# Reading an antibody interface with an excisionase

The starting design is an antibody Fv modelled against an excisionase from Streptomycetaceae. Its heavy chain sits mainly on a helical, arginine-rich surface, while its light chain covers a neighbouring helix and reaches a strand.

Target sequence: MPKKPTQHEYLTLNEVLAETRISRSAFYRMRAKGLAPELVPLPSGHLRCTRAALDAWWAARGTTAA

Starting design: VH: QVQLVQSGAEVRKPGASVKVSCKASGDSFKDQYYSWVRQAPGQGLEWMGGIVAIMDEANYAQAFQGRVTITANESTSTAYMELSSLRSEDTAIYYCAREEEYSTYSEYWGAGTLVTVSS VL: DIQMTQSPSTLSASIGDRVTITCRASEGIKKFLAWYQQKPGKAPKLLIYKVSTLQSGAPSRFSGSGSGTDFTLTISSLQPDDFATYYCQQTYDDPYTFGGGTKLEIK

The predicted pose of the binder on its target:
Amino acid sequence: MPKKPTQHEYLTLNEVLAETRISRSAFYRMRAKGLAPELVPLPSGHLRCTRAALDAWWAARGTTAA
Amino acid sequence: QVQLVQSGAEVRKPGASVKVSCKASGDSFKDQYYSWVRQAPGQGLEWMGGIVAIMDEANYAQAFQGRVTITANESTSTAYMELSSLRSEDTAIYYCAREEEYSTYSEYWGAGTLVTVSS
Amino acid sequence: DIQMTQSPSTLSASIGDRVTITCRASEGIKKFLAWYQQKPGKAPKLLIYKVSTLQSGAPSRFSGSGSGTDFTLTISSLQPDDFATYYCQQTYDDPYTFGGGTKLEIK
């Protein structure tokens, strides 16, 4: 029997900034260039980042995992 | 040093609109988050919404959704807040604020713009 | 929206007193909490961010604590310059709501 998919973990923008230690201005500059972690809008319009998107972003940066 | 210079006091009648400006200087504009906070006489602070110009993304508190429009002009380094369908309870000081670059909290504040709504 | 409830709304105290102001969030905000000081006729001034980090230039008699939903601002020994209104703000999620304020008055 296949297991149910794991429910997505969402982070707020400010959680992403805190976890990555990227300044807000740097994040917006990176996002404008398509280099920031992917953000998706919720129906409310609030932007969120999935844990998977943040992990993929780290992997694409080539950084050493902690 | 960052400075936020707001437009002058405004008087309006009920039903009108008002547009307040906030000109930023001393640092980058397009990638910073600018927010608007109001304070009615003798009352507390009320967050209205904010914008970042480079993403052309504005967000609003639910209480103001449909009446407030927040915009930014990169070429003049100016953020704007427009409030429509004014009522007497919209009489307040309207502040613009900008986050400190390495924090998510508002370090820089304008001096405020008094908007008076009266018959 | 996350509601921020401050108490007390008004506090009377004497110079030298230890003063405690509380702020409660309607849901968990982790450590995304700031405190502002506002004097009459002036814009708010950032005092403490990330719950407990004192802003540059703020007096060391100010301290903050808490996490999750319950937060405290403490003034260890009240000075004349400290009579003002204090606001908490959450920056966990938009709208970035403020508490109702605590007016600190001289007794």
């Amino acid at each position: 029997m296949p297991k149910k998919p794991t429910q997505h973990e969402y982070l707020t923008l400010n959680e992403v900034l805190a976890e990555t230690r990227i300044s807000r201005s740097a994040f917006y500059r990176m996002r404008a260039k398509g280099l920031a972690p992917e953000l998706v809008p919720l129906p409310s319009g609030h932007l969120r980042c999935t844990r998977a998107a943040l992990d993929a972003w780290w992997a694409a940066r080539g950084t050493t995992a902690a | 040093q960052v400075q936020l210079v707001q437009s002058g006091a405004e008087v309006r009648k009920p039903g009108a609109s008002v547009k307040v400006s906030c000109k930023a200087s001393g640092d980058s504009f397009k990638d910073q988050y600018y927010s608007w906070v109001r304070q009615a006489p003798g009352q507390g602070l009320e967050w209205m919404g904010g914008i970042v110009a480079i993403m052309d993304e504005a967000n609003y508190a639910q209480a103001f959704q449909g009446r407030v429009t927040i915009t930014a002009n990169e070429s003049t380094s100016t953020a704007y807040m427009e409030l429509s369908s004014l009522r007497s309870e919209d009489t307040a000081i309207y502040y613009c604020a900008r986050e400190e670059e390495y924090s998510t909290y508002s370090e820089y504040w304008g001096a405020g713009t008094l908007v008076t709504v009266s018959s | 929206d996350i509601q921020m409830t401050q108490s007390p709304s008004t506090l009377s105290a004497s110079i030298g007193d230890r003063v405690t102001i509380t702020c409660r969030a309607s849901e968990g905000i982790k450590k995304f909490l700031a405190w502002y000081q506002q004097k009459p006729g002036k814009a708010p001034k950032l005092l403490i961010y990330k719950v407990s980090t004192l802003q540059s230039g703020a007096p060391s008699r100010f301290s903050g604590s808490g996490s999750g939903t319950d937060f405290t601002l403490t003034i260890s020994s009240l000075q004349p310059d400290d009579f003002a209104t204090y606001y908490c703000q959450q920056t966990y999620d938009d709208p970035y709501t403020f508490g109702g304020g605590t007016k600190l008055e001289i007794k």

All structures and changes in binding here are computed, not measured. Numbering runs sequentially along each chain. Antibody residues are marked heavy or light, and all others belong to the target. Each step is compared with the best design so far, and a mutation is kept only where stated.

## Heavy M55F

What does an aromatic ring do in CDR-H2?

Prediction: Binding is about unchanged. Heavy Met55 rests against Arg31 and Ala32, whereas phenylalanine lies on Tyr28 and Arg29. Neighbouring contacts rearrange, and heavy Glu57 loses its salt bridge to Arg31, so gains and losses may cancel.

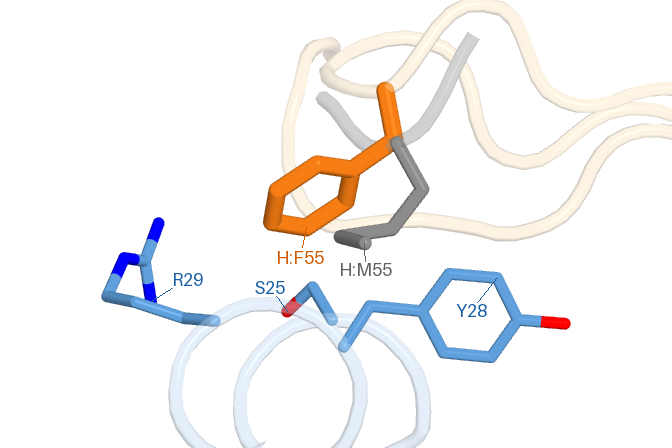
Heavy M55F near target Ser25, Tyr28 and Arg29, with the old binder laid onto the new pose, the old side chain gray, the new one orange and target residues blue. Dashes in these pictures mark polar contacts in a single prediction; the text goes by what most predictions agree on, which may be fewer bonds.

## Heavy D31Y

What happens when tyrosine replaces an acid in CDR-H1?

Prediction: Neither version comes out ahead. Heavy Asp31 touches Ser25 and forms a salt bridge with Arg29. Tyrosine touches both and adds Tyr28, perhaps making up in packing for the lost charge pair.

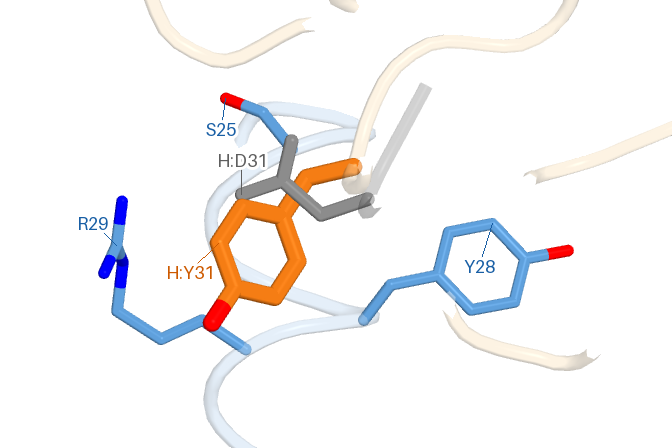
Heavy D31Y with target Ser25, Tyr28 and Arg29.

## Heavy E101N

How does a shorter, neutral side chain fare in CDR-H3?

Prediction: There is little effect. Heavy Glu101 hydrogen-bonds to Ser25 and, backbone to backbone, to Arg24, while asparagine only grazes Ser23 and Arg24. A new backbone hydrogen bond between heavy Asp31 and Ser25 may compensate.

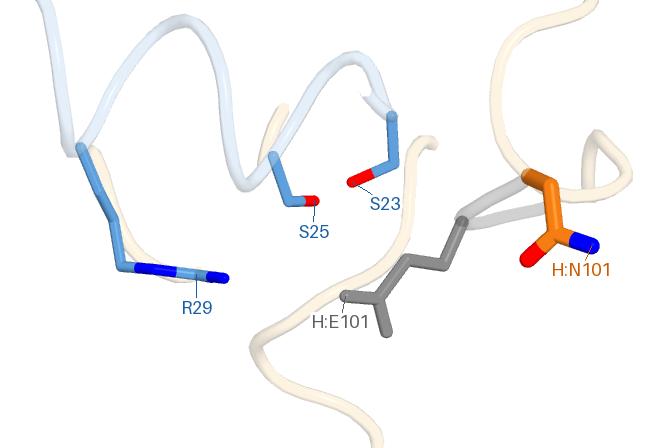
Heavy E101N with target Ser23, Ser25 and Arg29.

## Light Y92I

What follows from exchanging a CDR-L3 ring for a branched hydrocarbon?

Prediction: The mutation comes out ahead and is kept. Light Tyr92 lies against Thr12 and Glu15, hydrogen-bonding to both. Isoleucine retains the backbone hydrogen bond with Thr12 and the packing on Glu15, while several heavy-chain contacts shift. A compact nonpolar group may fit better against Glu15's carbon chain, though the contacts alone do not explain the gain.

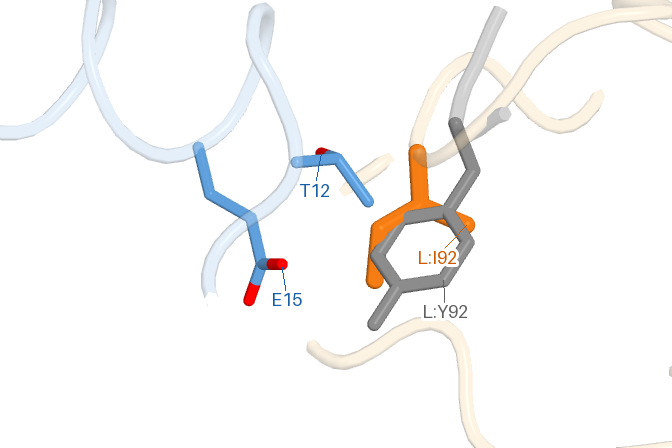
Light Y92I with target Thr12 and Glu15.

## Light T91Q

What about a longer polar residue next door?

Prediction: The result is level with the best design so far. Light Thr91 and glutamine make the same backbone hydrogen bond with Asn14, which suggests that this contact depends little on the side chain.

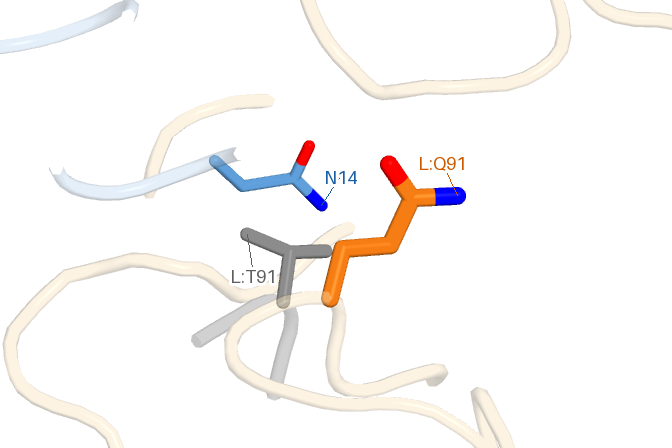
Light T91Q with target Asn14.

## Light I92V

Does one carbon fewer matter here?

Prediction: The calculation has no clear preference. Like light Ile92, valine keeps the backbone hydrogen bond with Thr12 and leans on Glu15. The smaller hydrocarbon apparently covers enough of that surface.

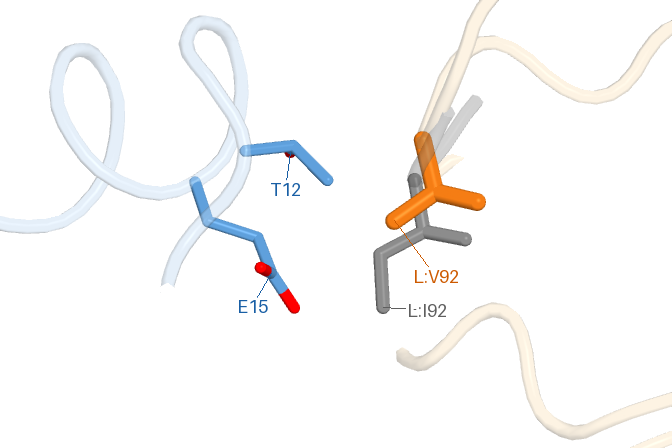
Light I92V with target Thr12 and Glu15.

## Light F32Y

What does an added hydroxyl do in CDR-L1?

Prediction: Predicted binding is weaker. Light Phe32 sits against Asn14, Glu15 and Ala18 on the target helix. The tyrosine variant cannot be placed reliably, so its contacts are unknown, but a polar tip may suit this spot poorly.

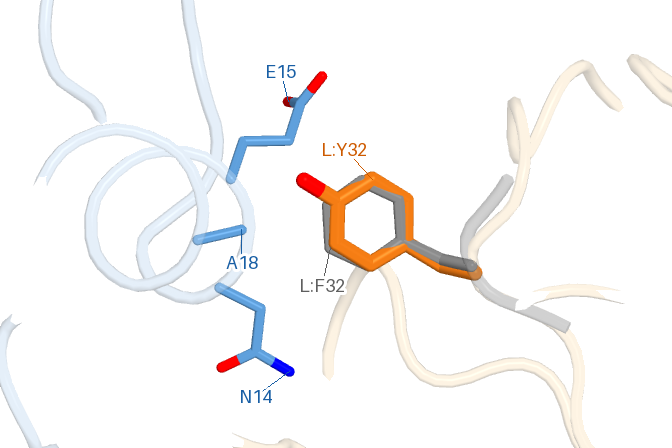
Light F32Y with target Asn14, Glu15 and Ala18.

## Light D94S

What if serine takes the place of this CDR-L3 acid?

Prediction: Binding stays much the same. Light Asp94 hydrogen-bonds to His46 on a target strand, whereas serine scarcely reaches it. That bond seems to be worth little, perhaps because water can serve as well.

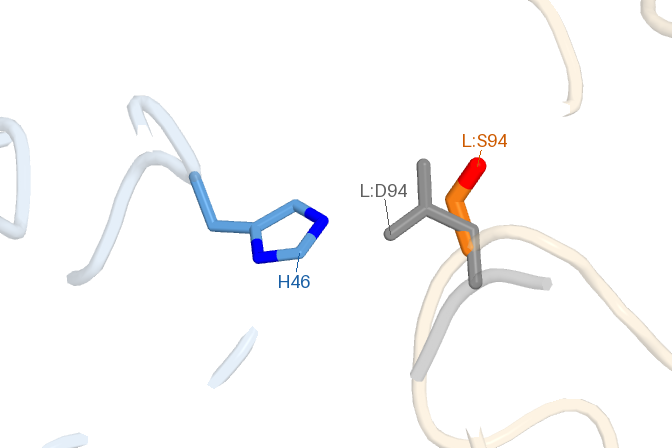
Light D94S with target His46.

## Light F32T

How does a small, branched residue compare with the ring?

Prediction: It comes out far behind. No trustworthy pose emerges, so the explanation is tentative: threonine is probably too short and polar to cover Asn14, Glu15 and Ala18 as light Phe32 does.

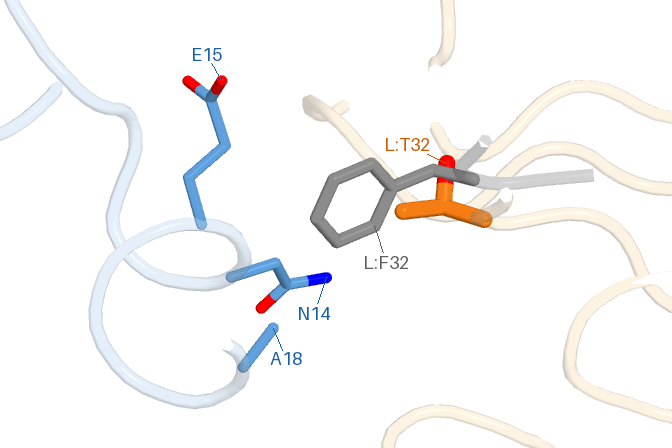
Light F32T with target Asn14, Glu15 and Ala18.

## Light D94T

What does threonine offer at light position 94?

Prediction: The effect is neutral. A backbone hydrogen bond with His46 replaces the bond made by light Asp94, and heavy-chain contacts shuffle around Tyr28. Small polar residues look interchangeable here.

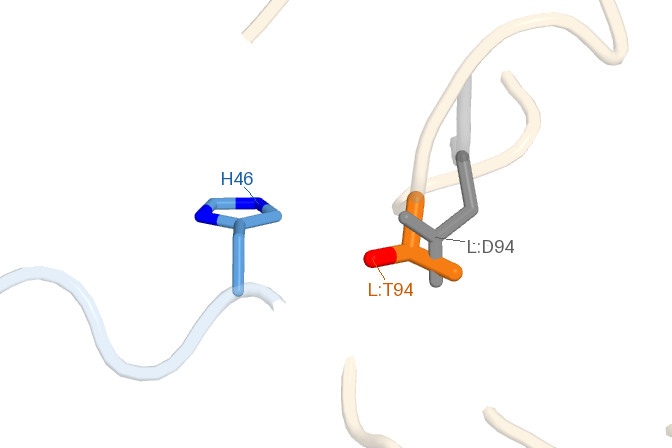
Light D94T with target His46.

## Light I92T

What changes with a side chain shaped like valine but carrying a hydroxyl?

Prediction: The mutation is disfavored by the calculation. Threonine preserves the backbone hydrogen bond with Thr12 but loses light Ile92's packing against Glu15. Since valine is tolerated, polarity is a likelier cause than size.

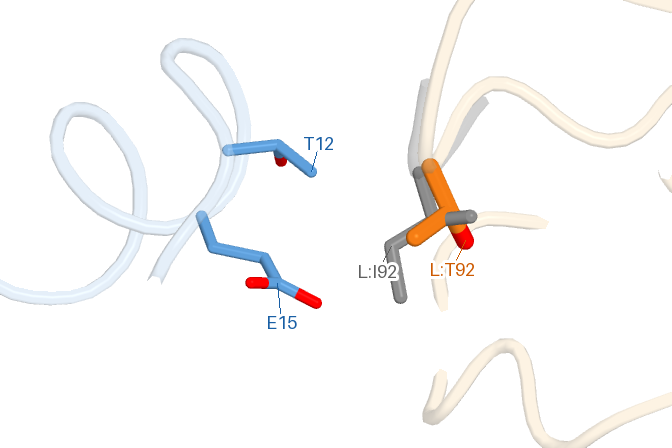
Light I92T with target Thr12 and Glu15.

## Light D94Y

What does a large aromatic residue do at light position 94?

Prediction: Predicted binding is stronger, and the mutation joins light Y92I in the best design so far. Where light Asp94 offers only a hydrogen bond, tyrosine makes a backbone hydrogen bond with His46 and also lies against it. Threonine has such a bond without any benefit, so the ring's packing is the probable source.

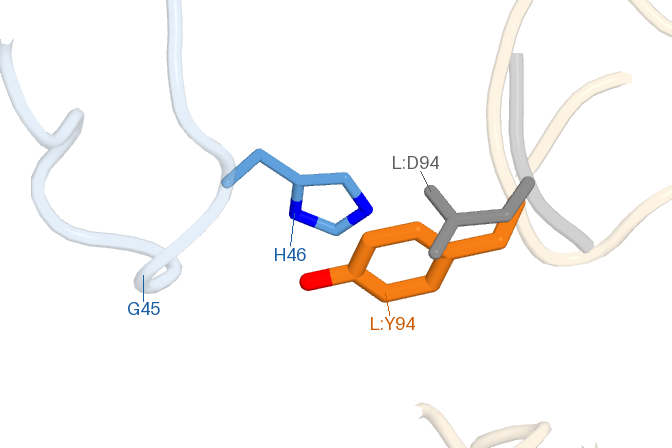
Light D94Y with target Gly45 and His46.

## Light F32H

Can histidine stand in for phenylalanine?

Prediction: The predicted effect is negative. Histidine keeps light Phe32's contacts with Asn14 and Glu15 but no longer reaches Ala18. Together with tyrosine and threonine, this suggests that the helix prefers a fully nonpolar ring.

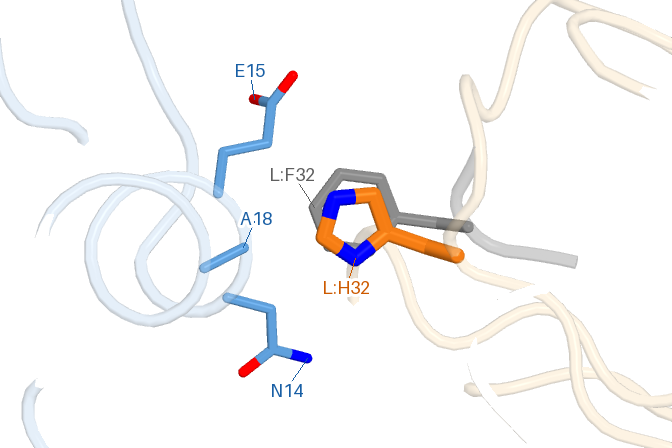
Light F32H with target Asn14, Glu15 and Ala18.

## Light G28L

What comes of giving a CDR-L1 glycine a side chain?

Prediction: It makes little difference. Light Gly28 has no consistent contact with the target, and leucine merely brushes Gln7. The position is probably too peripheral to contribute much.

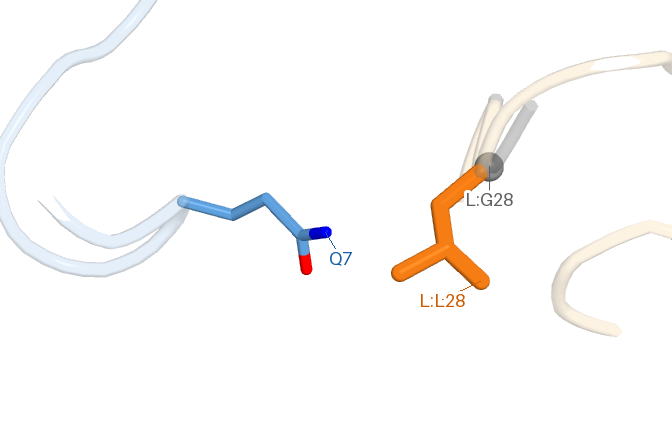
Light G28L with target Gln7.

## Heavy V52M

How does a longer, flexible side chain behave in CDR-H2?

Prediction: It comes out far ahead and is carried forward. Heavy Val52 touches Tyr28, whereas methionine extends across Arg24, Ser25 and Tyr28. Heavy Ile54 also gains Ser25, and heavy Tyr102 gains Arg21 and Ile22. Methionine plausibly fills space along the helix and helps neighbouring loops settle closer.

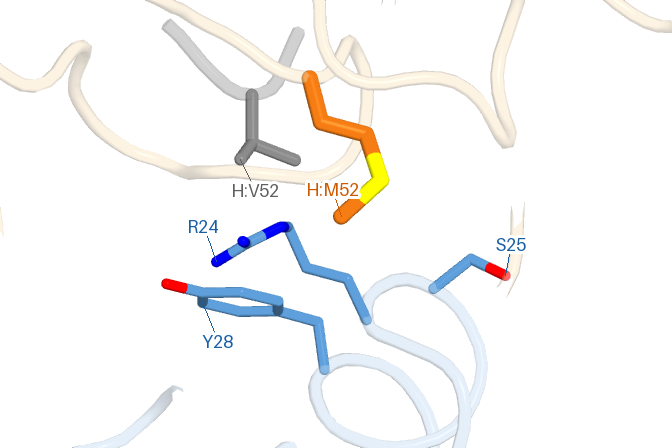
Heavy V52M with target Arg24, Ser25 and Tyr28.

## Heavy M55Y

With heavy Met52 in place, how does tyrosine fare nearby?

Prediction: The design falls behind the best design so far. Heavy Met55 now rests on Tyr28. Tyrosine keeps that contact, adds Arg29 and hydrogen-bonds to its backbone, while heavy Glu57 regains its salt bridge to Arg31. However, heavy Ile54 loses Ser25 and Tyr28, which may outweigh those gains. Phenylalanine is neutral in the starting design, so either the hydroxyl or the changed surroundings could be responsible.

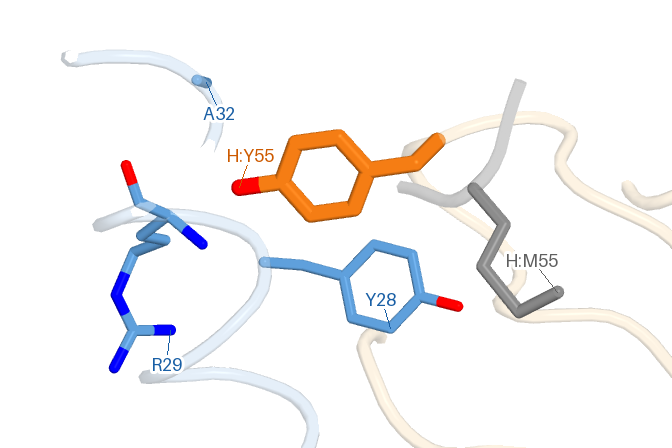
Heavy M55Y with target Tyr28, Arg29 and Ala32.

## Heavy E57I

What happens when this CDR-H2 acid becomes hydrophobic?

Prediction: Predicted binding is much weaker. Heavy Glu57 has no lasting target contact in this design. Isoleucine reaches Tyr28, but heavy Asp31 and heavy Ile54 both lose Ser25. Removing a negative charge near an arginine-rich surface may also hurt, though the contacts do not fully explain so large a drop.

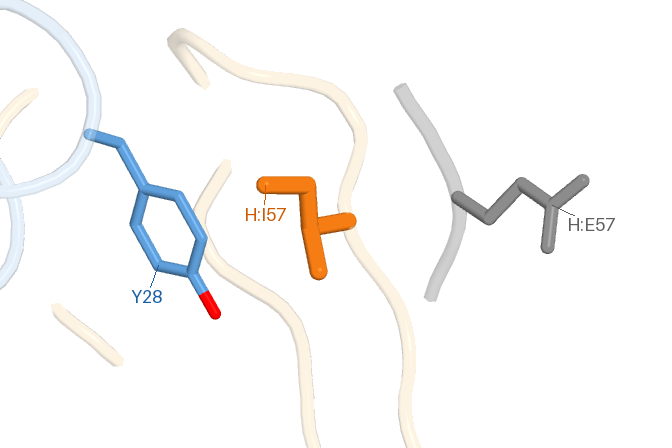
Heavy E57I with target Tyr28.

## What this target wants

The best design overall combines light Y92I, light D94Y and heavy V52M. It comes out far ahead of the start in the prediction, with moderate confidence in the modelled interface.

Final design: VH: QVQLVQSGAEVRKPGASVKVSCKASGDSFKDQYYSWVRQAPGQGLEWMGGIMAIMDEANYAQAFQGRVTITANESTSTAYMELSSLRSEDTAIYYCAREEEYSTYSEYWGAGTLVTVSS VL: DIQMTQSPSTLSASIGDRVTITCRASEGIKKFLAWYQQKPGKAPKLLIYKVSTLQSGAPSRFSGSGSGTDFTLTISSLQPDDFATYYCQQTIDYPYTFGGGTKLEIK

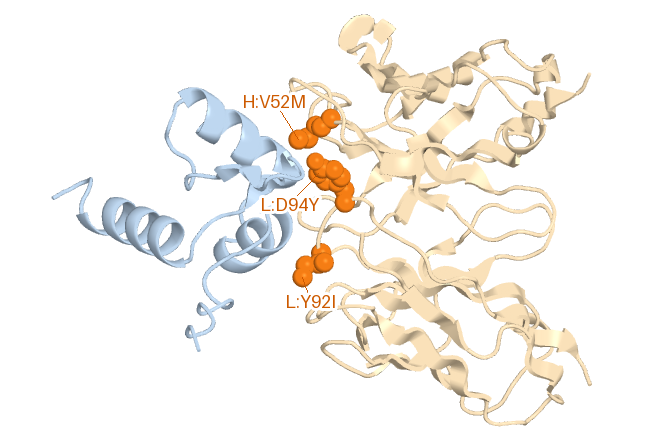
The final complex, with the target pale blue, the binder pale orange and side chains that differ from the start as orange spheres.

The predictions favor well-fitted packing on both sides of the site. On the heavy chain, they favor a long, flexible nonpolar side chain at position 52, spanning Arg24, Ser25 and Tyr28. On the light chain, they favor phenylalanine at 32 against Asn14, Glu15 and Ala18, isoleucine or valine at 92 against Glu15, and tyrosine at 94 against His46.

Salt bridges accompany this packing: heavy Asp31 with Arg29, heavy Glu99 with Arg24, light Lys30 with Glu15, and light Asp93 with Arg48. Only the first is tested directly, and tyrosine can replace that acid.

The calculations argue against smaller or more polar residues at light 32, threonine at light 92, tyrosine at heavy 55 beside heavy Met52, and isoleucine in place of heavy Glu57. An added contact appears to help only when the packing around it survives.